User: How does a small protein grip a site where exposed aromatic rings lie among charged side chains and loops? The target is a DUF3768 domain-containing protein from Alphaproteobacteria, and the binder is a 63-residue minibinder.

Target sequence: MTNNLEQSTNILQSQIIAALNDRLRKYGIGGRIMMTQRIAALQQSEIHDIVQAIRSFDSFIEENDPHTEHDFGFVQIAQHSVFWKIDYYDESLSMHSPDKADPNVTVRVMTIMLADEY

Starting binder: MILIPLNMIRIIKNKEDLDKAVSEFRKKLKEISGDSAKDIDVRMFPLGDDEKYVFLHGPVELD

Advisor: It has to cover greasy surface while leaving polar groups with water or a partner. This binder presents three strands to the site. All structures and binding changes here are computed predictions, unconfirmed by measurement.

User: Binder Met8, on the first strand, grazes target Tyr118. With Met8Arg, would the binder hold on more firmly?

Advisor: No, less firmly, by prediction. The variant has no reliable pose, and so marginal a contact doesn't explain the loss. The starting design remains the baseline, the best so far, on which each variant is built.

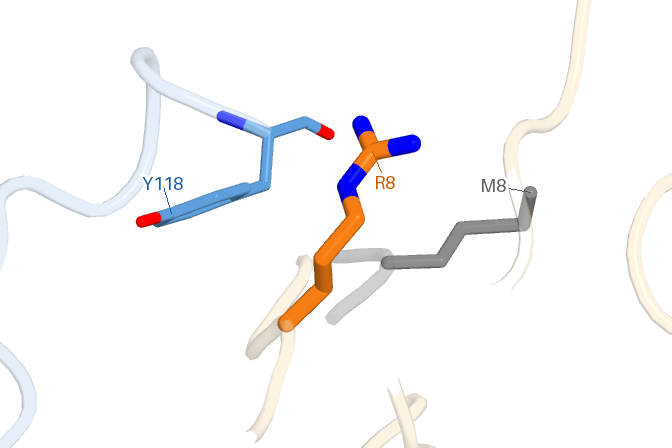
Met8Arg is overlaid on the baseline pose near target Tyr118, with the old side chain gray, the new one orange and target residues blue. Here and below, any dashes link polar atoms that lie close in one sampled model; the text goes by what most predictions agree on, which may be fewer bonds.

User: Binder Tyr53, on the third strand, lies against target Phe74, Ser81, Phe83 and Ala115 and hydrogen-bonds to that serine. Would Tyr53Met be preferred over the baseline?

Advisor: No, the baseline is predicted to bind better. The new contacts are uncertain, but methionine probably cannot replace both a broad ring and its hydroxyl.

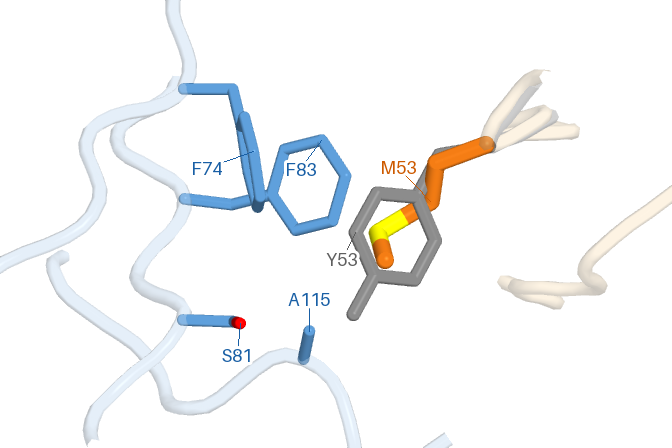
Tyr53Met is shown with target Phe74, Ser81, Phe83 and Ala115.

User: Binder Ile9 touches target Phe83, Ala115 and Tyr118, sharing a backbone hydrogen bond with the last. Binder Phe55 meets target Phe72, Phe83, Lys85 and Met113. Assess whether Ile9Thr with Phe55Arg damages binding.

Advisor: It does; predicted binding suffers, and no clear pose emerges. Both mutations bring polar groups to a greasy patch, and arginine may repel target Lys85, but their effects can't be separated.

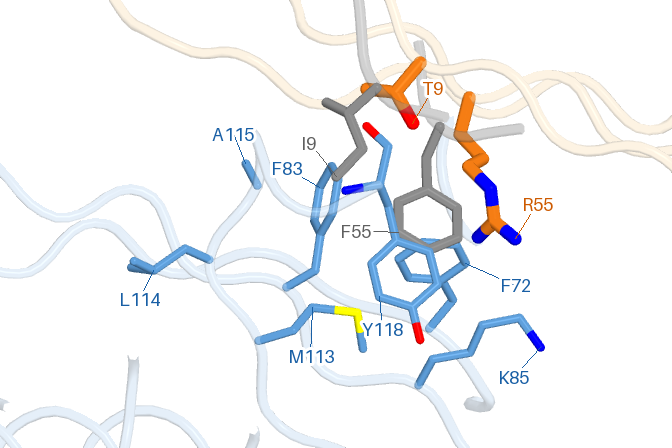
Ile9Thr and Phe55Arg appear with target Phe72, Phe83, Lys85, Met113, Ala115 and Tyr118.

User: Binder Arg10 hydrogen-bonds to the backbone of target Tyr118, while Val42, on the binder's second strand, has no steady partner. Which way does Arg10Phe with Val42Thr shift affinity?

Advisor: Downward; predicted affinity drops sharply, leaving the pose unresolved. Phenylalanine's side chain cannot donate a hydrogen bond, which may matter, though threonine could also disturb the binder's fold.

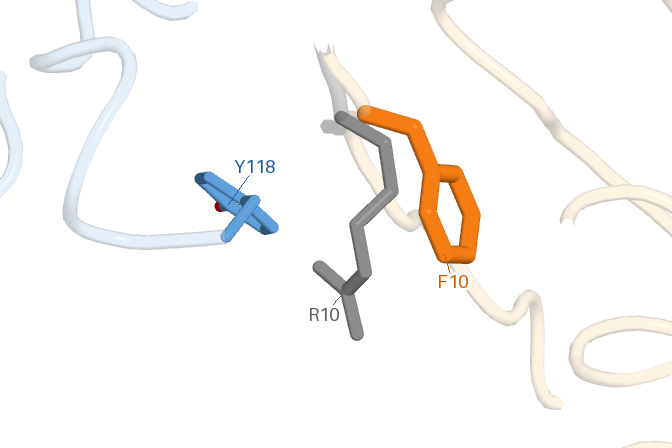
Arg10Phe is shown beside target Tyr118.

User: Binder Leu3 rests on target Tyr89, Met95 and His96 and bonds backbone to backbone with target Leu93. Is Leu3Met deleterious together with Tyr53Asn, which removes the ring beside target Phe74 and Phe83?

Advisor: Yes, severely so in the prediction, with no dependable pose. Asparagine is probably too short and polar to cover those rings, and the more flexible methionine may add to the cost.

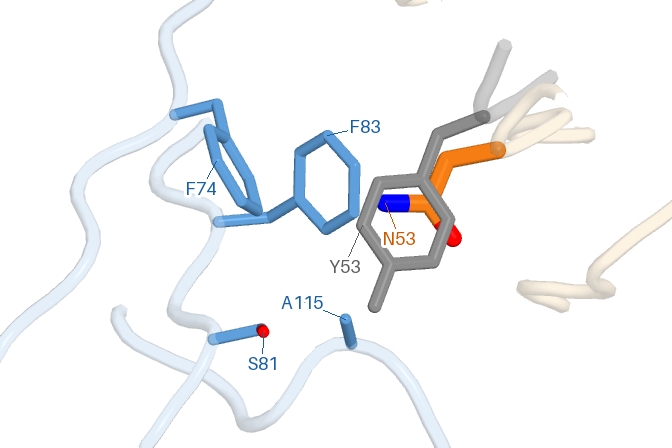
Tyr53Asn appears among target Phe74, Ser81, Phe83 and Ala115.

User: Binder Arg43, on the second strand, lies along target Asn64, Pro66 and Phe72. It hydrogen-bonds to the Asn64 backbone and forms a salt bridge with target Asp71, though target Lys85 puts a like charge nearby. What does Arg43Gln do?

Advisor: It greatly weakens predicted binding, and the binder can't be placed reliably. Arginine's reach and salt bridge seem to outweigh any repulsion from the lysine.

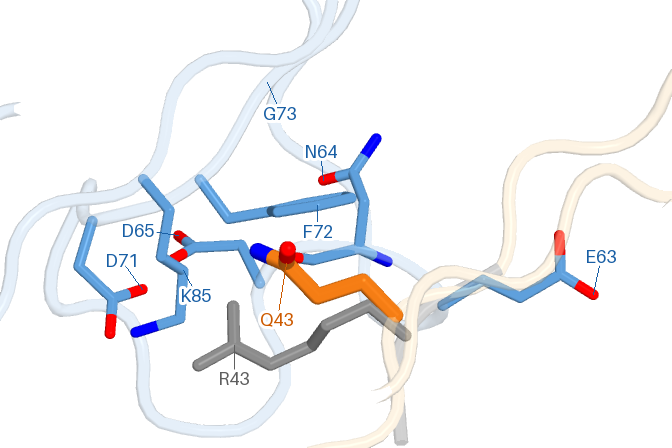
Arg43Gln is overlaid on the baseline pose near target Asn64, Asp71, Phe72 and Lys85.

User: Binder Ile9 and Phe55 both touch target Phe83. With Ile9Trp and Phe55Met, would the grip be firmer?

Advisor: No, it is predicted to be far weaker, with no settled pose. Both replacements are hydrophobic, so shape probably matters: tryptophan may crowd its site, methionine may cover less than the ring, or both.

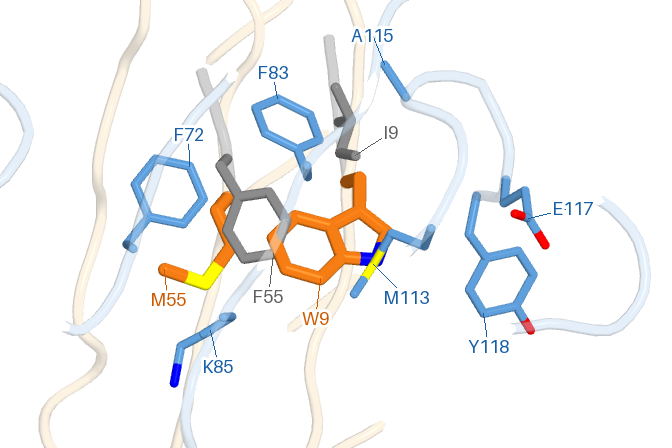
Ile9Trp and Phe55Met are shown with target Phe72, Phe83, Lys85, Met113, Ala115 and Tyr118.

User: Binder Ile2 brushes target Leu93, and binder Met44 shares a backbone hydrogen bond with target Glu63. Would Ile2Phe with Met44Gly be preferred?

Advisor: No, the baseline is expected to bind better. The pose is uncertain. Glycine can still form backbone bonds but may loosen the second strand, and the phenylalanine's share is unknown.

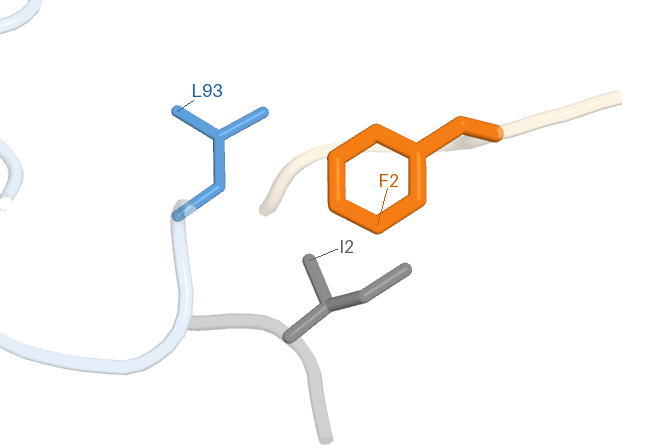
Ile2Phe is overlaid on the baseline pose beside target Leu93.

User: Binder Phe45, on the second strand, leans on target Phe74, while binder Met8 skims target Tyr118. Assess whether Met8Gln with Phe45Tyr damages binding.

Advisor: It does; computed binding suffers badly, and no trustworthy pose results. The added hydroxyl may lack room or a partner. However, replacing Met8 alone with arginine also hurts, so tyrosine can't take all the blame.

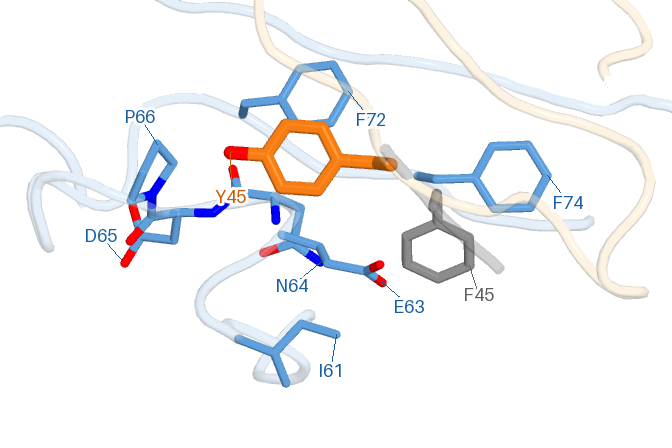
Phe45Tyr is overlaid on the baseline pose near target Ile61, Glu63, Pro66, Phe72 and Phe74.

User: On the binder's third strand, Pro59 touches target His96, and Phe55 spans target Phe72, Phe83, Lys85 and Met113. Predict how Phe55Ile with Pro59Trp shifts affinity.

Advisor: Downward; modelled affinity drops. Tryptophan keeps target His96 and adds Asp87 and Tyr89, while binder Leu3 loses its contact with that tyrosine. Isoleucine keeps the target's phenylalanines but misses Lys85 and Met113. The losses may outweigh the gains, though neither mutation is isolated.

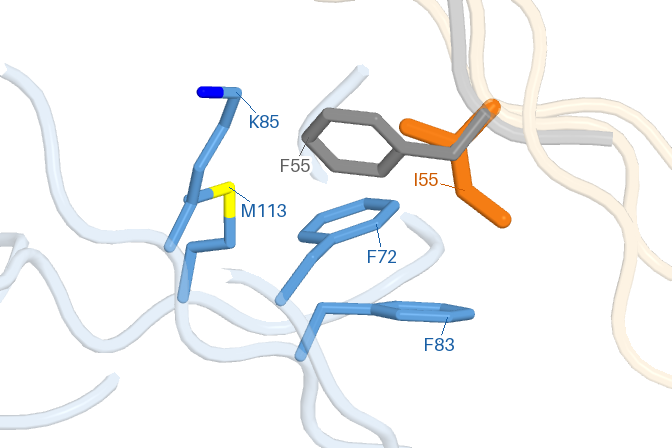
Phe55Ile appears with target Phe72, Phe83, Lys85 and Met113.

User: Binder Pro5, on the first strand, only just reaches target Asp87 and Tyr89. Is Pro5Tyr deleterious?

Advisor: No, it is predicted to be highly advantageous, and it becomes the baseline. Tyrosine lies against target Asp87 and Tyr89 and hydrogen-bonds to target His96, while binder Leu3 gains a backbone hydrogen bond with target Ser94. A ring with a polar tip likely suits this partly aromatic, partly polar surface. Removing proline may also make the strand more regular.

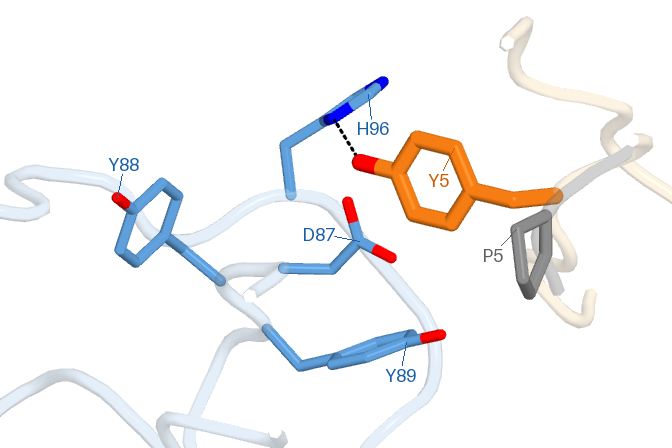
Pro5Tyr is shown with target Asp87, Tyr88, Tyr89 and His96.

User: Binder Glu61, on the third strand, makes glancing contact with target His96. With Glu61Gly added, would the binder hold more firmly?

Advisor: No, far less firmly, by prediction. Glycine has no steady partner, and the binder's first-strand contacts shift: Leu3 loses target Tyr89, Ser94 and Met95, Ile4 picks up target Tyr89 and His96, and Tyr5 bonds to the backbone of target Tyr88. Added flexibility may unsettle this end of the interface.

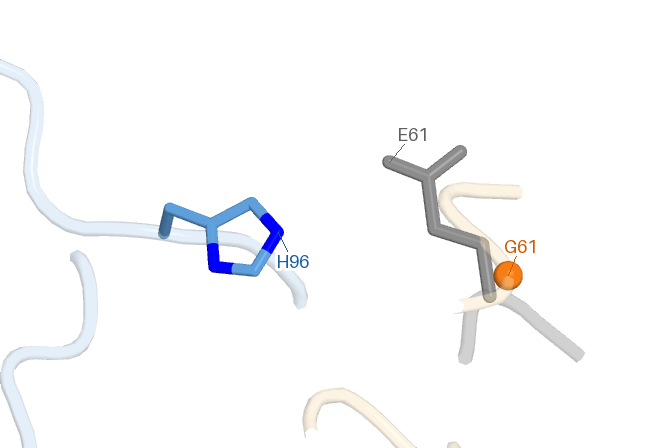
Glu61Gly appears beside target His96.

User: What does Glu61Ser do at that same spot near target His96?

Advisor: It weakens predicted binding, though less than glycine does. Serine makes no lasting target contact, while binder Tyr5 gains packing against target His96. The contacts don't explain the loss; glutamate's charge or its support of the strand may matter.

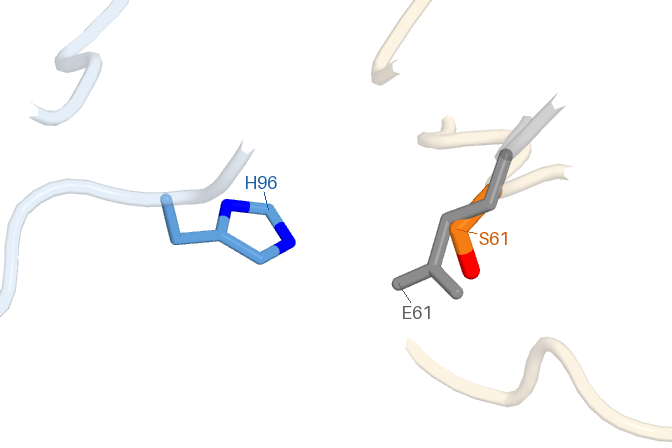
Glu61Ser appears beside target His96.

User: Binder Ile11 has no steady target contact, whereas binder Tyr53 bonds to target Ser81 and covers the neighboring rings. Would Ile11Leu with Tyr53Leu be preferred?

Advisor: No, the baseline is predicted to bind far better. Leu53 retains target Phe74 and Phe83 but loses Ser81 and Ala115. Binder Phe45 gains contacts, while binder Phe55 loses target Lys85. As with methionine and asparagine, the missing ring and hydroxyl are plausible causes, although Ile11Leu may contribute.

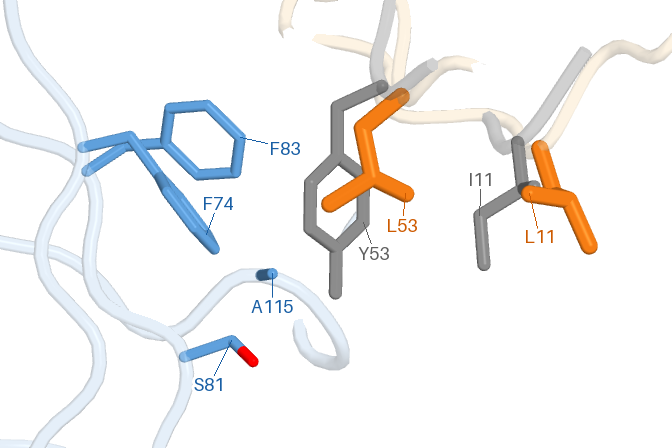
Tyr53Leu and Ile11Leu are shown with target Phe74, Ser81, Phe83 and Ala115.

User: Binder Met44 bonds through its backbone to target Glu63, and binder Phe45 rests on target Phe74. Assess whether Met44Phe with Phe45Val damages binding.

Advisor: It doesn't; predicted binding improves, and both mutations join Pro5Tyr in the baseline. Phe44 keeps the backbone bond, and Val45 nestles against target Phe72, Phe74 and Phe83. Compact, strand-favoring valine may fit among these rings better than phenylalanine or tyrosine, but the credit belongs to the pair.

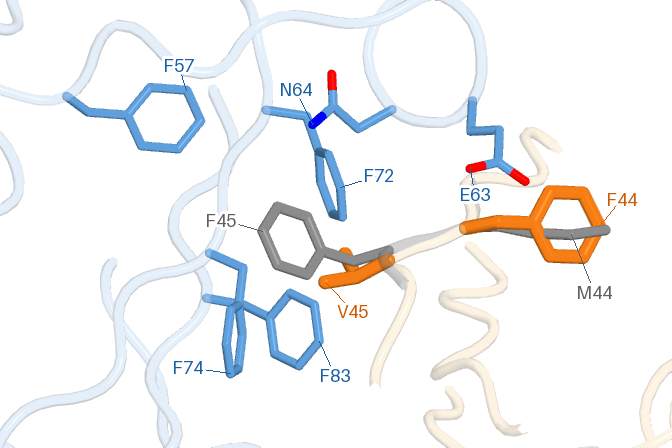
Met44Phe and Phe45Val appear with target Phe57, Glu63, Asn64, Phe72, Phe74 and Phe83.

User: Binder Ile9 sits against target Phe83, Ala115 and Tyr118, and binder Arg43 still pairs with target Asp71. Which way does Ile9Tyr with Arg43Asn shift affinity?

Advisor: Steeply downward in the prediction, with no convincing pose. Like glutamine, asparagine lacks arginine's charge and length, which could be enough. Tyrosine may also be too bulky at position 9.

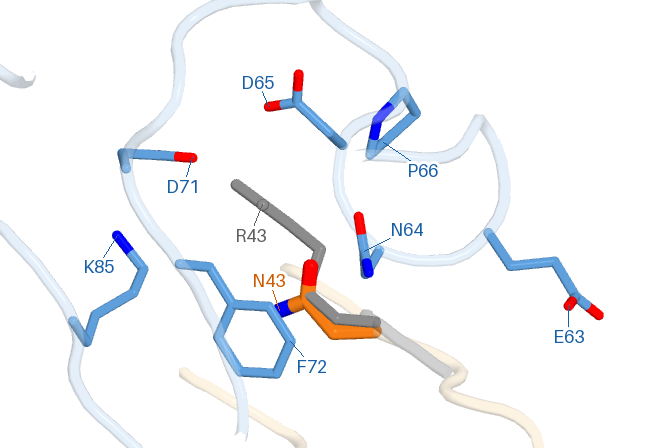
Arg43Asn is overlaid on the baseline pose near target Asn64, Pro66, Asp71, Phe72 and Lys85.

User: Neither Ile4, on the binder's first strand, nor Asn14, in one of its loops, steadily contacts the target. Is Ile4Arg with Asn14Thr deleterious?

Advisor: No, it is predicted to be about neutral, so the baseline stays. Arg4 merely brushes target Leu93 and Thr14 finds no regular partner, so the interface probably gains and loses little.

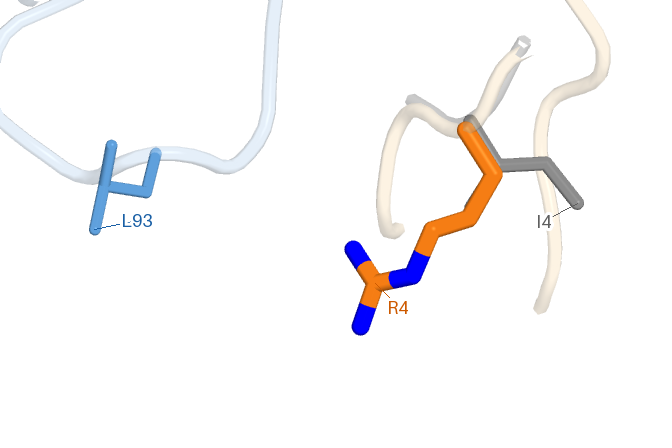
Ile4Arg is shown near target Leu93.

User: Which design comes out best overall?

Advisor: The one carrying Pro5Tyr, Met44Phe and Phe45Val. It is predicted to bind far better than the start, with a confidently modelled interface.

Final binder: MILIYLNMIRIIKNKEDLDKAVSEFRKKLKEISGDSAKDIDVRFVPLGDDEKYVFLHGPVELD

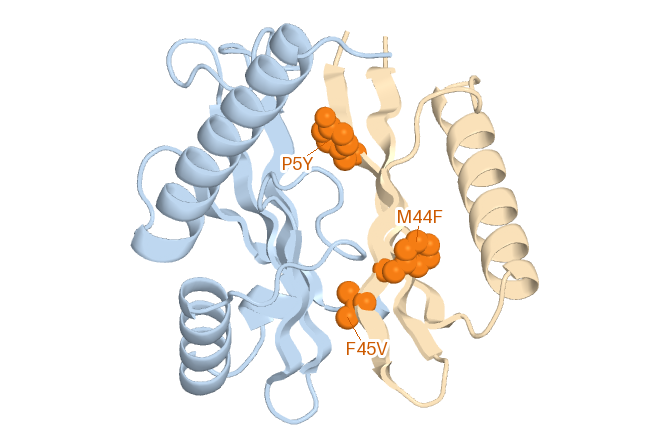
The whole final complex shows the target in pale blue, the binder in pale orange and the side chains changed from the start as orange spheres.

User: What does this target want from a binder?

Advisor: The predictions favor closely fitted hydrophobic side chains over target Phe72, Phe74 and Phe83. On the binder, that means a medium-sized, branched Ile9, a compact Val45 together with Phe44, an aromatic Phe55, and Tyr53, whose hydroxyl can reach target Ser81. Around target Asp87, Tyr89 and His96, they favor a ring with a polar tip at binder position 5, with binder Leu3, His57 and Pro59 also making contact.

The favored design keeps its polar anchors too: long, positive Arg43 for target Asp71, Arg10 for the backbone of target Tyr118, and Lys52 and the Phe44 backbone for target Glu63.

The predictions argue against trading binder Arg43 for a shorter, neutral residue or removing the Tyr53 ring. Less certainly, since the evidence comes from paired mutations, they disfavor polar or bulky residues at binder position 9, glycine at 44, tyrosine at 45 and losing the ring at 55. Even lightly engaged positions deserve care, as replacing binder Met8 or Glu61 lowers predicted binding.